The target is a type II toxin-antitoxin system RelE/ParE family toxin from Cytophagales.

Target sequence: MQKNLEYDVEFTFHAREDIREIVLWYRNEVEGLEDRFLISLKSSIDLIARNPTNYQVNFGVIRSILLNRFPYRVYYFIEEKVIKILAVIHLKRSPRYIRKRLK

Starting nanobody binder, numbered sequentially along its chain: DVQLQESGGGLVQAGGSLRLSCAASGSKLSFAIMGWWRQAPGKEREFVARINIFGFTDLADSVKGRFTISIDSAENTLALQMNRLKPEDTAVYYCFARSDDEYWGQGTQVTVSS

Structure prediction before any mutation:
């Protein structure tokens, strides 16, 4: 019996904007570094999709995963068979900022 | 397990247009970075264009304004629209995709006659 659920992954508008800003920032710092970020991000999203309940609950139903080698967290929640990526936020951001973004 | 397959190459007169396509087998075309490189006879492989999963694109200076890269989600293909082709665009064009691993297609010949 198959034990895993199939999940679609969706990005909110704000999550896509977060990613665009980060990509532009890394590209301006070092050409090619934005590719490393995108690879790390894609890998984390794949991990979430494979086992979405594996990661810590932060705020109510919202969970997060830390990117490998980059100082960002991906915030998401699970709604039925959909994983909603809410935000990609730098670790230096205050807890107040994070709560405001996720509410 | 993932295989990329190019199509749409051929012979075209200078000033003409061609549309290359790249399809993935064994996987959805959902990679962090996808793109095109080319290799002309006697030259090293060179970058042409790339696109990420969020639609952000880069093109080589030599093709800006003439080539457009896009993803067709419905067809699960990566496309390269090549307009105003020049003889110097003659090359084998390779599809490229990367996430954790790196994948390349077999290449498709584009020949632009004067």
């Amino acid at each position: 019996m198959q034990k895993n659920l199939e999940y679609d992954v969706e990005f909110t508008f704000h999550a896509r904007e977060d990613i665009r800003e980060i990509v532009l920032w890394y590209r301006n710092e070092v050409e090619g570094l934005e590719d490393r970020f995108l690879i790390s991000l894609k890998s984390s999203i794949d991990l979430i999709a494979r086992n979405p309940t594996n990661y810590q609950v932060n705020f109510g139903v919202i969970r997060s995963i830390l990117l490998n080698r980059f100082p960002y967290r991906v915030y998401y929640f699970i709604e039925e068979k959909v994983i909603k990526i809410l935000a990609v936020i730098h670790l230096k951001r205050s807890p107040r900022y994070i709560r405001k973004r996720l509410k | 397990d993932v295989q990329l397959q190019e199509s749409g190459g051929g012979l075209v007169q200078a000033g003409g247009s061609l549309r290359l396509s790249c399809a993935a087998s064994g996987s959805k075309l959902s990679f962090a970075i996808m793109g095109w490189w080319r290799q002309a006879p006697g030259k090293e492989r060179e970058f042409v264009a790339r696109i990420n999963i969020f639609g952000f694109t880069d093109l080589a200076d030599s093709v800006k304004g003439r080539f457009t890269i896009s993803i067709d989600s419905a067809e699960n293909t990566l496309a390269l629209q090549m307009n105003r082709l020049k003889p110097e665009d003659t090359a084998v064009y390779y599809c490229f995709a990367r996430s954790d691993d790196e994948y390349w297609g077999q290449g498709t010949q584009v020949t632009v006659s004067s």

Every structure and outcome here is a computed prediction, not a measurement.

## Step 1: positions 32 and 52

The binder is modeled with A to Y at position 32 and N to L at position 52, and the pair appears to impair binding severely. In the starting design, binder A32 rests against target I39 and K42, and binder N52 against target L38. The variant cannot be placed reliably. Tyrosine may be too bulky for the alanine's space, but neither mutation is tested alone.

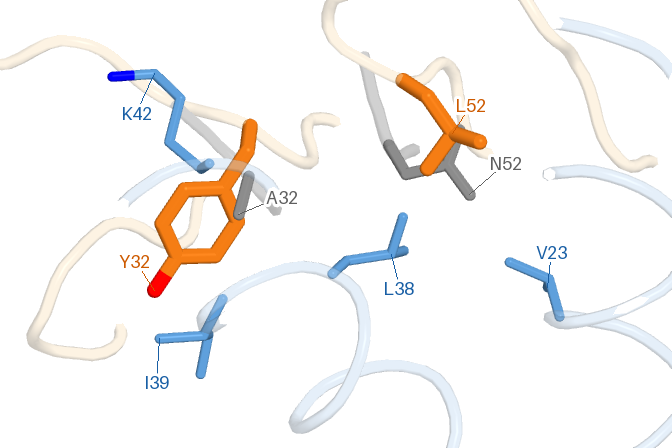
A to Y at position 32 and N to L at position 52, with old side chains gray, new ones orange, and target V23, L38, I39 and K42 blue. In every panel, a dashed line is a polar contact in that particular model; the text counts only contacts that most of the models share.

## Step 2: position 30

Against the best design so far, still the starting one, S to W at position 30 roughly ties on predicted affinity. This CDR1 residue keeps its backbone hydrogen bond to target K42, while the tryptophan adds packing against target F11 and K42 and a hydrogen bond to D46. The extra contacts bring no clear benefit, so the serine stays.

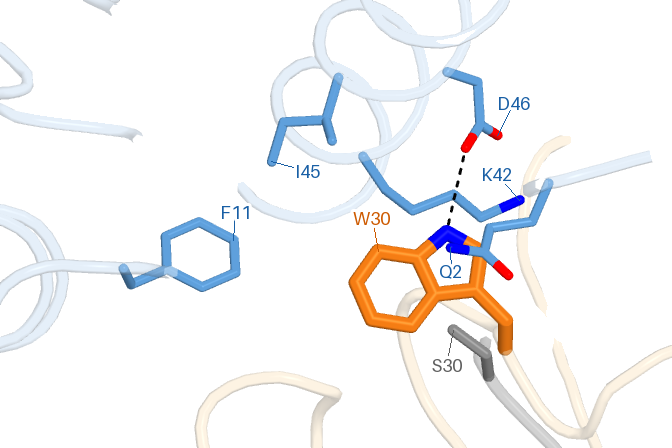
S to W at position 30, shown with target F11, K42, I45 and D46.

## Step 3: positions 33, 54 and 56

Combining I to L at position 33, F to K at position 54 and F to I at position 56 is predicted to render the binder far less potent at binding. Beforehand, binder I33 touches target D35, binder F56 touches target V23, and binder F54 sits among target F11, I19, L38 and L41. No dependable pose remains. A lysine charge in that hydrophobic patch is a likely cause, though the other mutations may contribute.

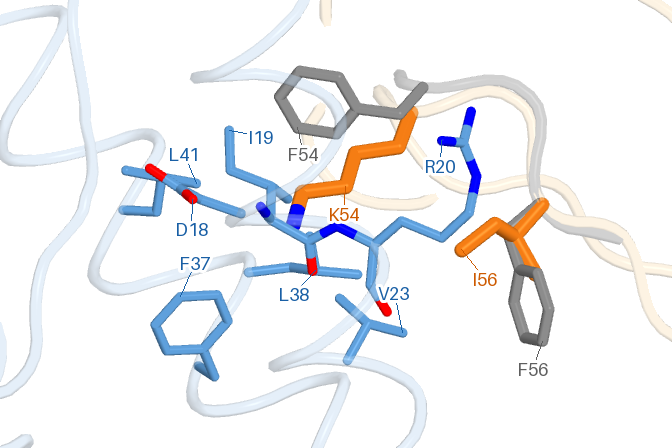
F to K at position 54 and F to I at position 56, laid onto the earlier pose, with target I19, V23, L38 and L41.

## Step 4: positions 56 and 98

Modeled together, F to E at position 56 and R to Y at position 98 appear to weaken binding greatly. Binder F56 in CDR2 starts against target V23, while binder R98 in CDR3 only grazes target I39. The variant's placement is too uncertain to show which mutation does the damage.

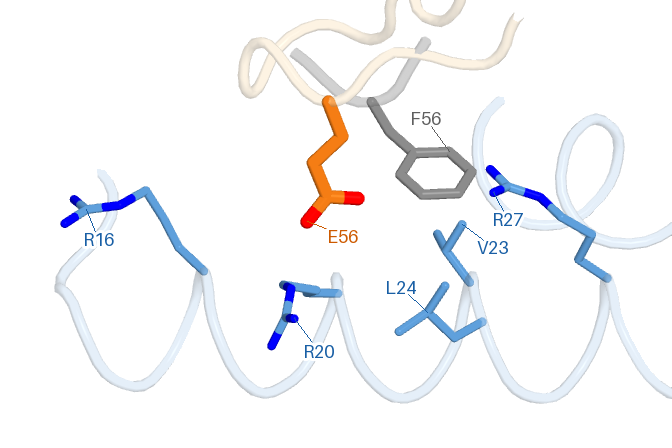
F to E at position 56, with target R16, R20, V23 and R27.

## Step 5: position 99

The variant with S to V at position 99 loses heavily to the best design so far on predicted affinity. Binder S99 only brushes target I39 and K42, yet with valine no convincing complex emerges. Such light contacts do not explain the loss; a branched, nonpolar side chain may disturb the shape of CDR3.

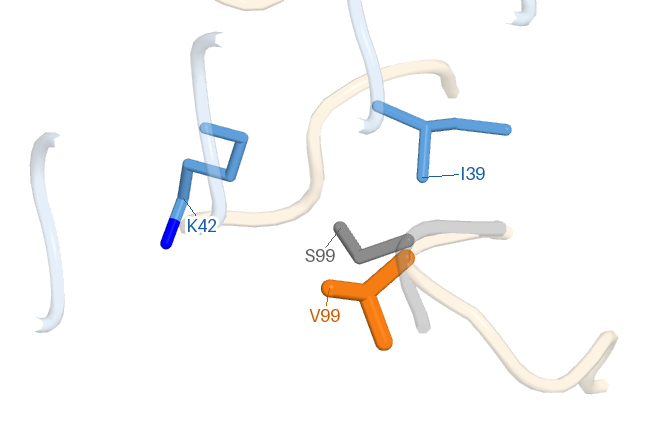
S to V at position 99, with target I39 and K42.

## Step 6: positions 32 and 99

Pairing A to D at position 32 with S to V at position 99 makes for a far weaker predicted binder. Both original residues lie by target I39 and K42, and the variant has no trustworthy pose. The valine alone is already very costly, so this step says little about the aspartate.

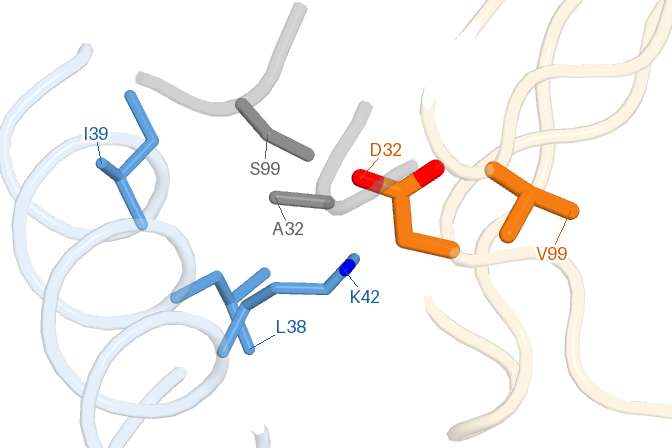
A to D at position 32 and S to V at position 99, with target L38, I39 and K42.

## Step 7: position 31

Here the modeled mutation is F to T at position 31, and it appears to impair binding sharply. Binder F31 hardly reaches target K42, but the threonine variant cannot be positioned with any certainty. The ring may support the conformation of CDR1, a role that target contacts would not reveal.

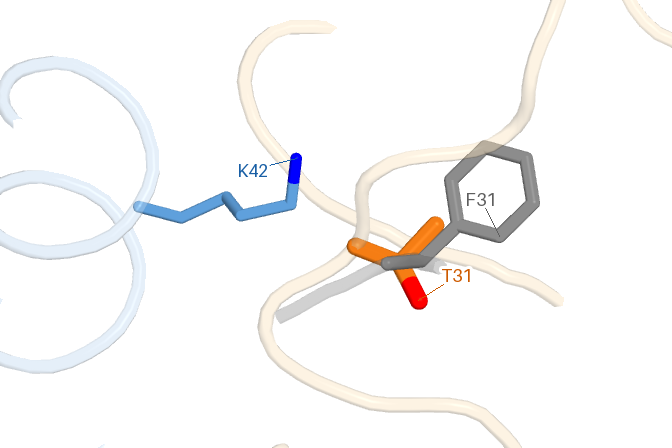
F to T at position 31, laid onto the earlier pose, with target K42.

## Step 8: position 50

With R to Y at position 50, predicted affinity falls far below that of the best design so far. Binder R50 in CDR2 forms salt bridges with target E34 and D35, and the variant has no clear binding mode. Neutral tyrosine cannot replace that charge pairing, which probably helps anchor the binder.

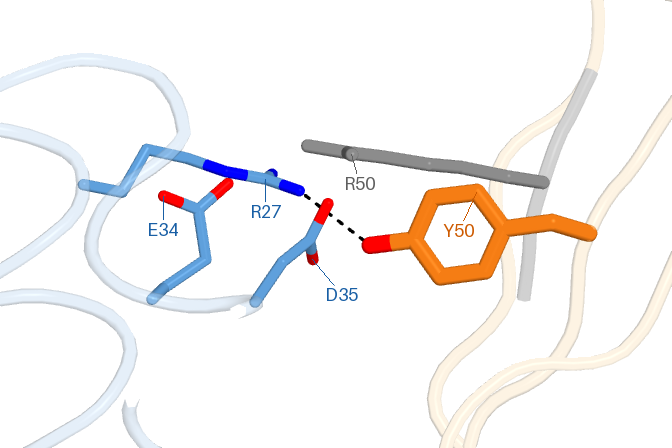
R to Y at position 50, with target R27, E34 and D35.

## Step 9: positions 50, 98 and 99

Together, R to Y at position 50, R to G at position 98 and S to A at position 99 are predicted to leave the binder much less able to bind. The mutations remove the arginine that pairs with target E34 and D35 and shorten CDR3 side chains near target I39. No reliable pose results. The tyrosine could account for this by itself, and the smaller residues do not rescue it.

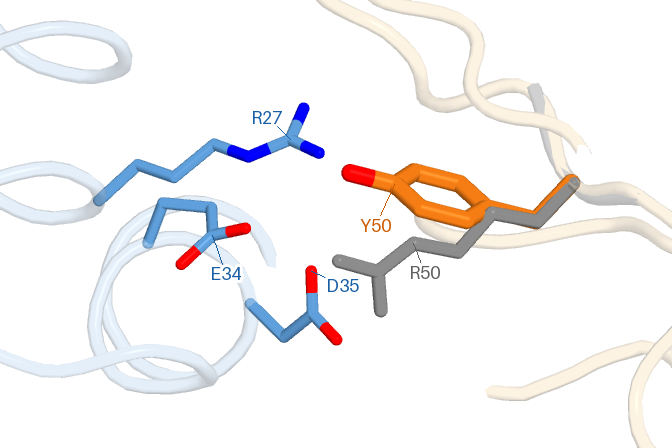
R to Y at position 50, laid onto the earlier pose, with target R27, E34 and D35.

## Step 10: positions 31 and 98

This step models F to P at position 31 with R to Q at position 98, and binding appears to suffer. Binder Q98 settles against target I39, which the arginine only skimmed, while binder P31 loses the faint contact with target K42. Another loss without F31 fits a structural role for the ring, although the mutations are not separated.

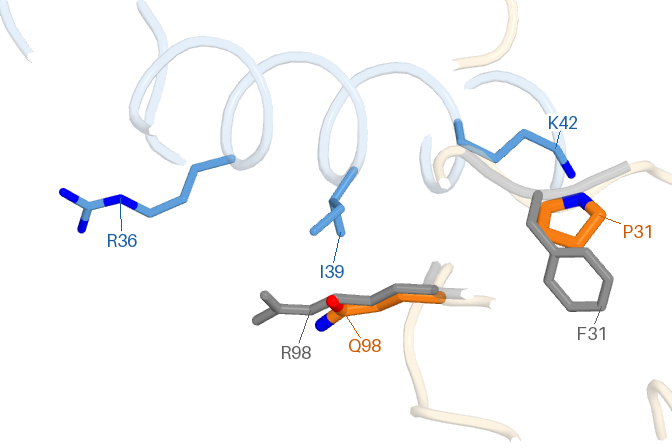
R to Q at position 98 and F to P at position 31, with target R36, I39 and K42.

## Step 11: position 56

The variant with F to P at position 56 about matches the best design so far on predicted affinity. Binder F56 leans on target V23, whereas proline makes no lasting contact, so that packing seems dispensable. The mutation is not kept.

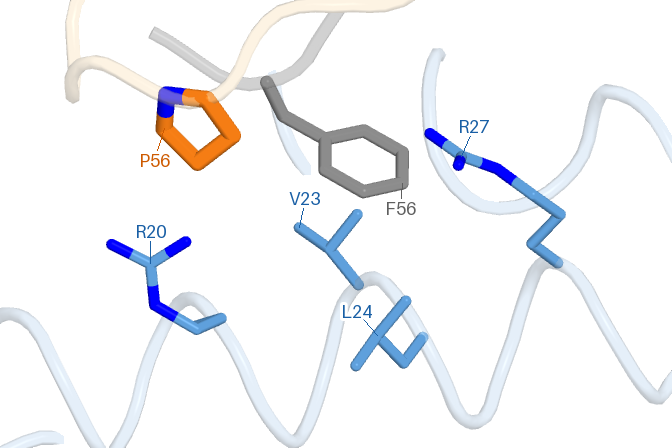
F to P at position 56, with target R20, V23, L24 and R27.

## Step 12: position 100

Changing D to K at position 100 leaves the binder's predicted potency essentially unchanged. Either side chain makes only glancing contact with target I39. This CDR3 position probably lies too far toward the rim for its charge to matter, and the aspartate stays.

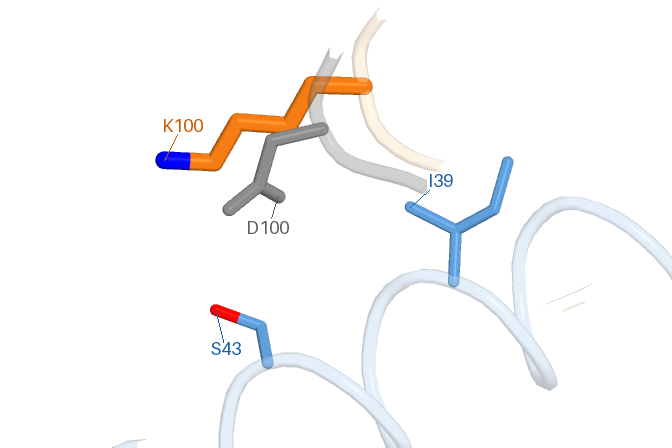
D to K at position 100, with target I39 and S43.

## Step 13: positions 50, 56 and 58

When modeled, R to H at position 50, F to S at position 56 and D to Y at position 58 together appear to impair binding. Binder H50 scarcely reaches target D35, and the salt bridges to E34 and D35 are gone. Binder S56 loses touch with target V23, and binder Y58 replaces a salt bridge to target R27 with simple packing. Since the F56 ring seems dispensable, the lost charge pairs are the likelier cause.

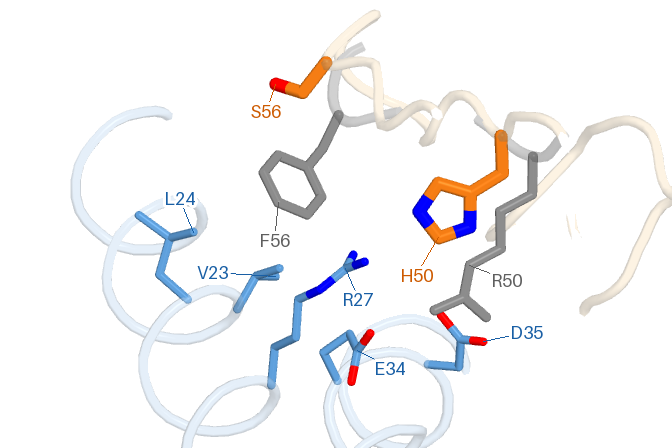
F to S at position 56 and R to H at position 50, with target V23, R27, E34 and D35.

## Step 14: position 53

Against the best design so far, the variant with I to M at position 53 wins on predicted affinity. Both side chains lie against target K42, so the contacts do not explain the gain. Flexible, unbranched methionine may fit more closely along the target helix. This CDR2 mutation is carried forward.

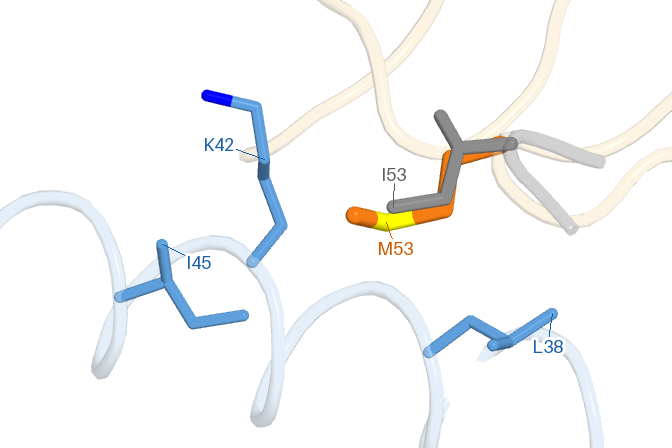
I to M at position 53, with target L38, K42 and I45.

## Step 15: position 54

Changing F to Y at position 54 is predicted to render the M53 design less potent at binding. The ring still sits among target F11, I19, L38 and L41. The added hydroxyl may be costly to bury in these nonpolar surroundings, and the phenylalanine stays.

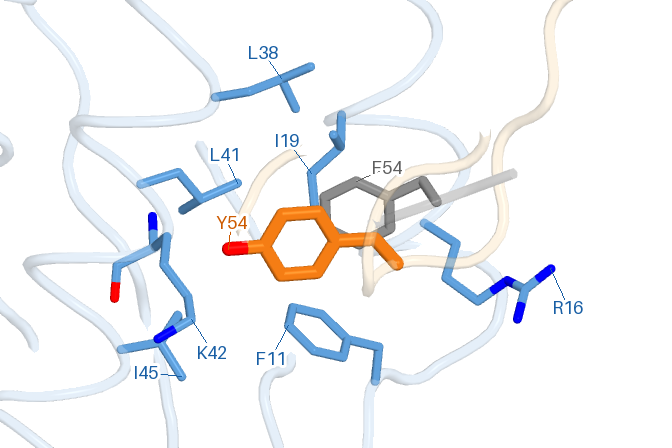
F to Y at position 54, with target F11, I19, L38 and L41.

## Step 16: positions 30, 52 and 54

The modeled mutations are S to W at position 30, N to M at position 52 and F to Y at position 54, and together they appear to enhance binding. Binder W30 trades the serine's backbone hydrogen bond to target K42 for packing across target V9, F11, K42 and I45 and a hydrogen bond to D46. Binder M52 keeps the contact with target L38. Binder Y54 retains target I19 and L38 but shifts from F11 and L41 toward R16, R20 and V23.

Elsewhere, binder K28 gains a salt bridge to target D8, binder M53 reaches target L41, and binder I33 exchanges target I39 for L38. Binder A32 and F56 lose contact with target K42 and V23, respectively.

Neither W30 nor Y54 helps as a single mutation, so the gain may come from M52 or from the combination, perhaps because the tyrosine now has more polar neighbors. All three are carried forward.

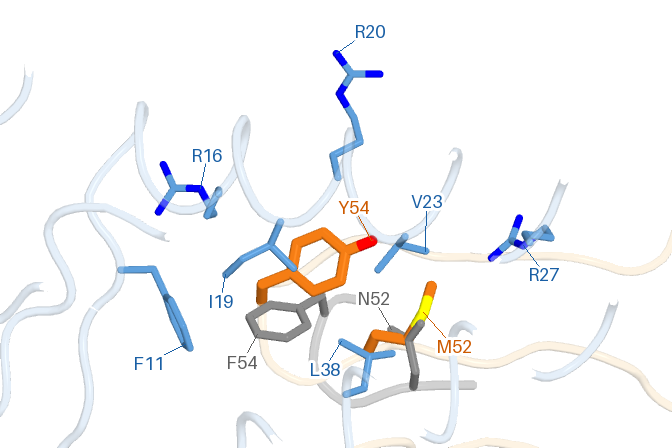
F to Y at position 54 and N to M at position 52, with target R16, I19, R20, V23 and L38.

## Step 17: positions 30, 33 and 53

The variant with W to L at position 30, I to K at position 33 and M to W at position 53 trails the best design so far by a wide margin in predicted affinity. It removes the broad binder W30 ring, puts a charge where binder I33 meets target D35 and L38, and adds bulk where binder M53 fits against target L38, L41 and K42. With no credible pose to inspect, any of these could be responsible.

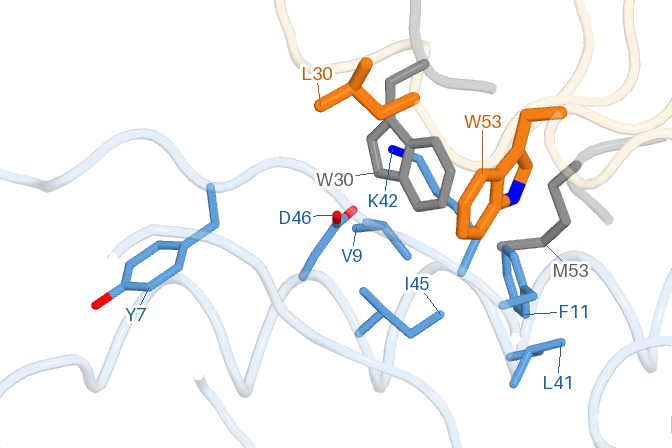
W to L at position 30 and M to W at position 53, laid onto the earlier pose, with target V9, F11, L41, K42 and I45.

## Step 18: positions 56 and 99

Combining F to D at position 56 with S to D at position 99 is predicted to make the binder more potent at binding. By now, binder F56 rests against target R20 and binder S99 against target K42. Each aspartate forms a salt bridge with that same neighbor, although binder D99 also comes near the like charge of target D46. Binder A32 regains target K42, and binder R98 settles on target I39. Charge pairing plausibly explains the joint gain, and both mutations are carried forward.

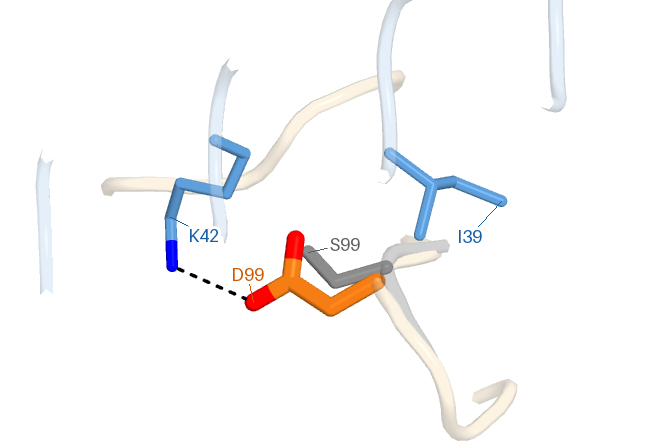
S to D at position 99, with target I39 and K42.

## Step 19: positions 27, 98 and 99

Modeled together, S to A at position 27, R to D at position 98 and D to K at position 99 appear to impair binding severely. Binder position 27 has no stable target contact either way. Binder D98 keeps target I39 and adds a salt bridge to target R36. Binder K99 pairs with target D46 but puts a positive charge beside target K42, the aspartate's former partner. That repulsion may outweigh the new bridges, though it is not isolated. The mutations are dropped.

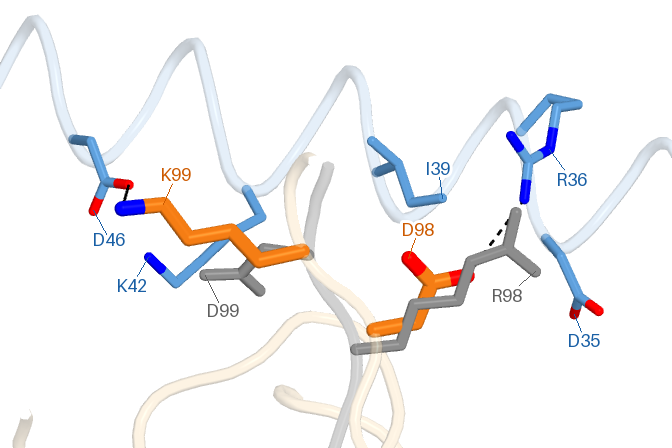
D to K at position 99 and R to D at position 98, with target R36, I39, K42 and D46.

## The best design and what the target favors

The best design comes from step 18 and is predicted to bind far better than the start, with a confidently modeled interface. It carries S to W at position 30, N to M at position 52, I to M at position 53, F to Y at position 54, F to D at position 56 and S to D at position 99.

Final sequence: DVQLQESGGGLVQAGGSLRLSCAASGSKLWFAIMGWWRQAPGKEREFVARIMMYGDTDLADSVKGRFTISIDSAENTLALQMNRLKPEDTAVYYCFARDDDEYWGQGTQVTVSS

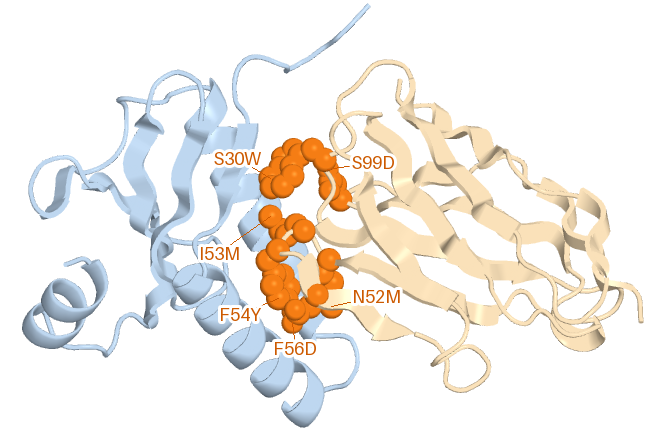
The whole final complex, with the target pale blue, the binder pale orange, and side chains that differ from the start as orange spheres.

The predictions favor a hydrophobic center. Small binder A32, aliphatic I33 and flexible M52 and M53 cover the target helix around L38, I39, L41 and K42. Aromatic rings flank them: binder W30 spans target V9, F11 and I45, and binder Y54 lies by target F11, I19 and V23. Only M53 shows a gain on its own; W30, M52 and Y54 are supported as a set.

Around that center, the predictions favor complementary charges. Basic binder K28 meets target D8, and binder R50 meets target E34 and D35. Acidic binder D56, D58 and D99 meet target R20, R27 and K42, respectively. Binder position 100 tolerates either charge.

The clearest binder changes to avoid are tyrosine in place of R50, threonine in place of F31, valine at position 99, and tyrosine at position 54 without its accompanying mutations. Less certainly, because the evidence comes from combined mutations, the predictions also disfavor lysine at positions 33, 54 and 99 and bulky rings at positions 32 and 53.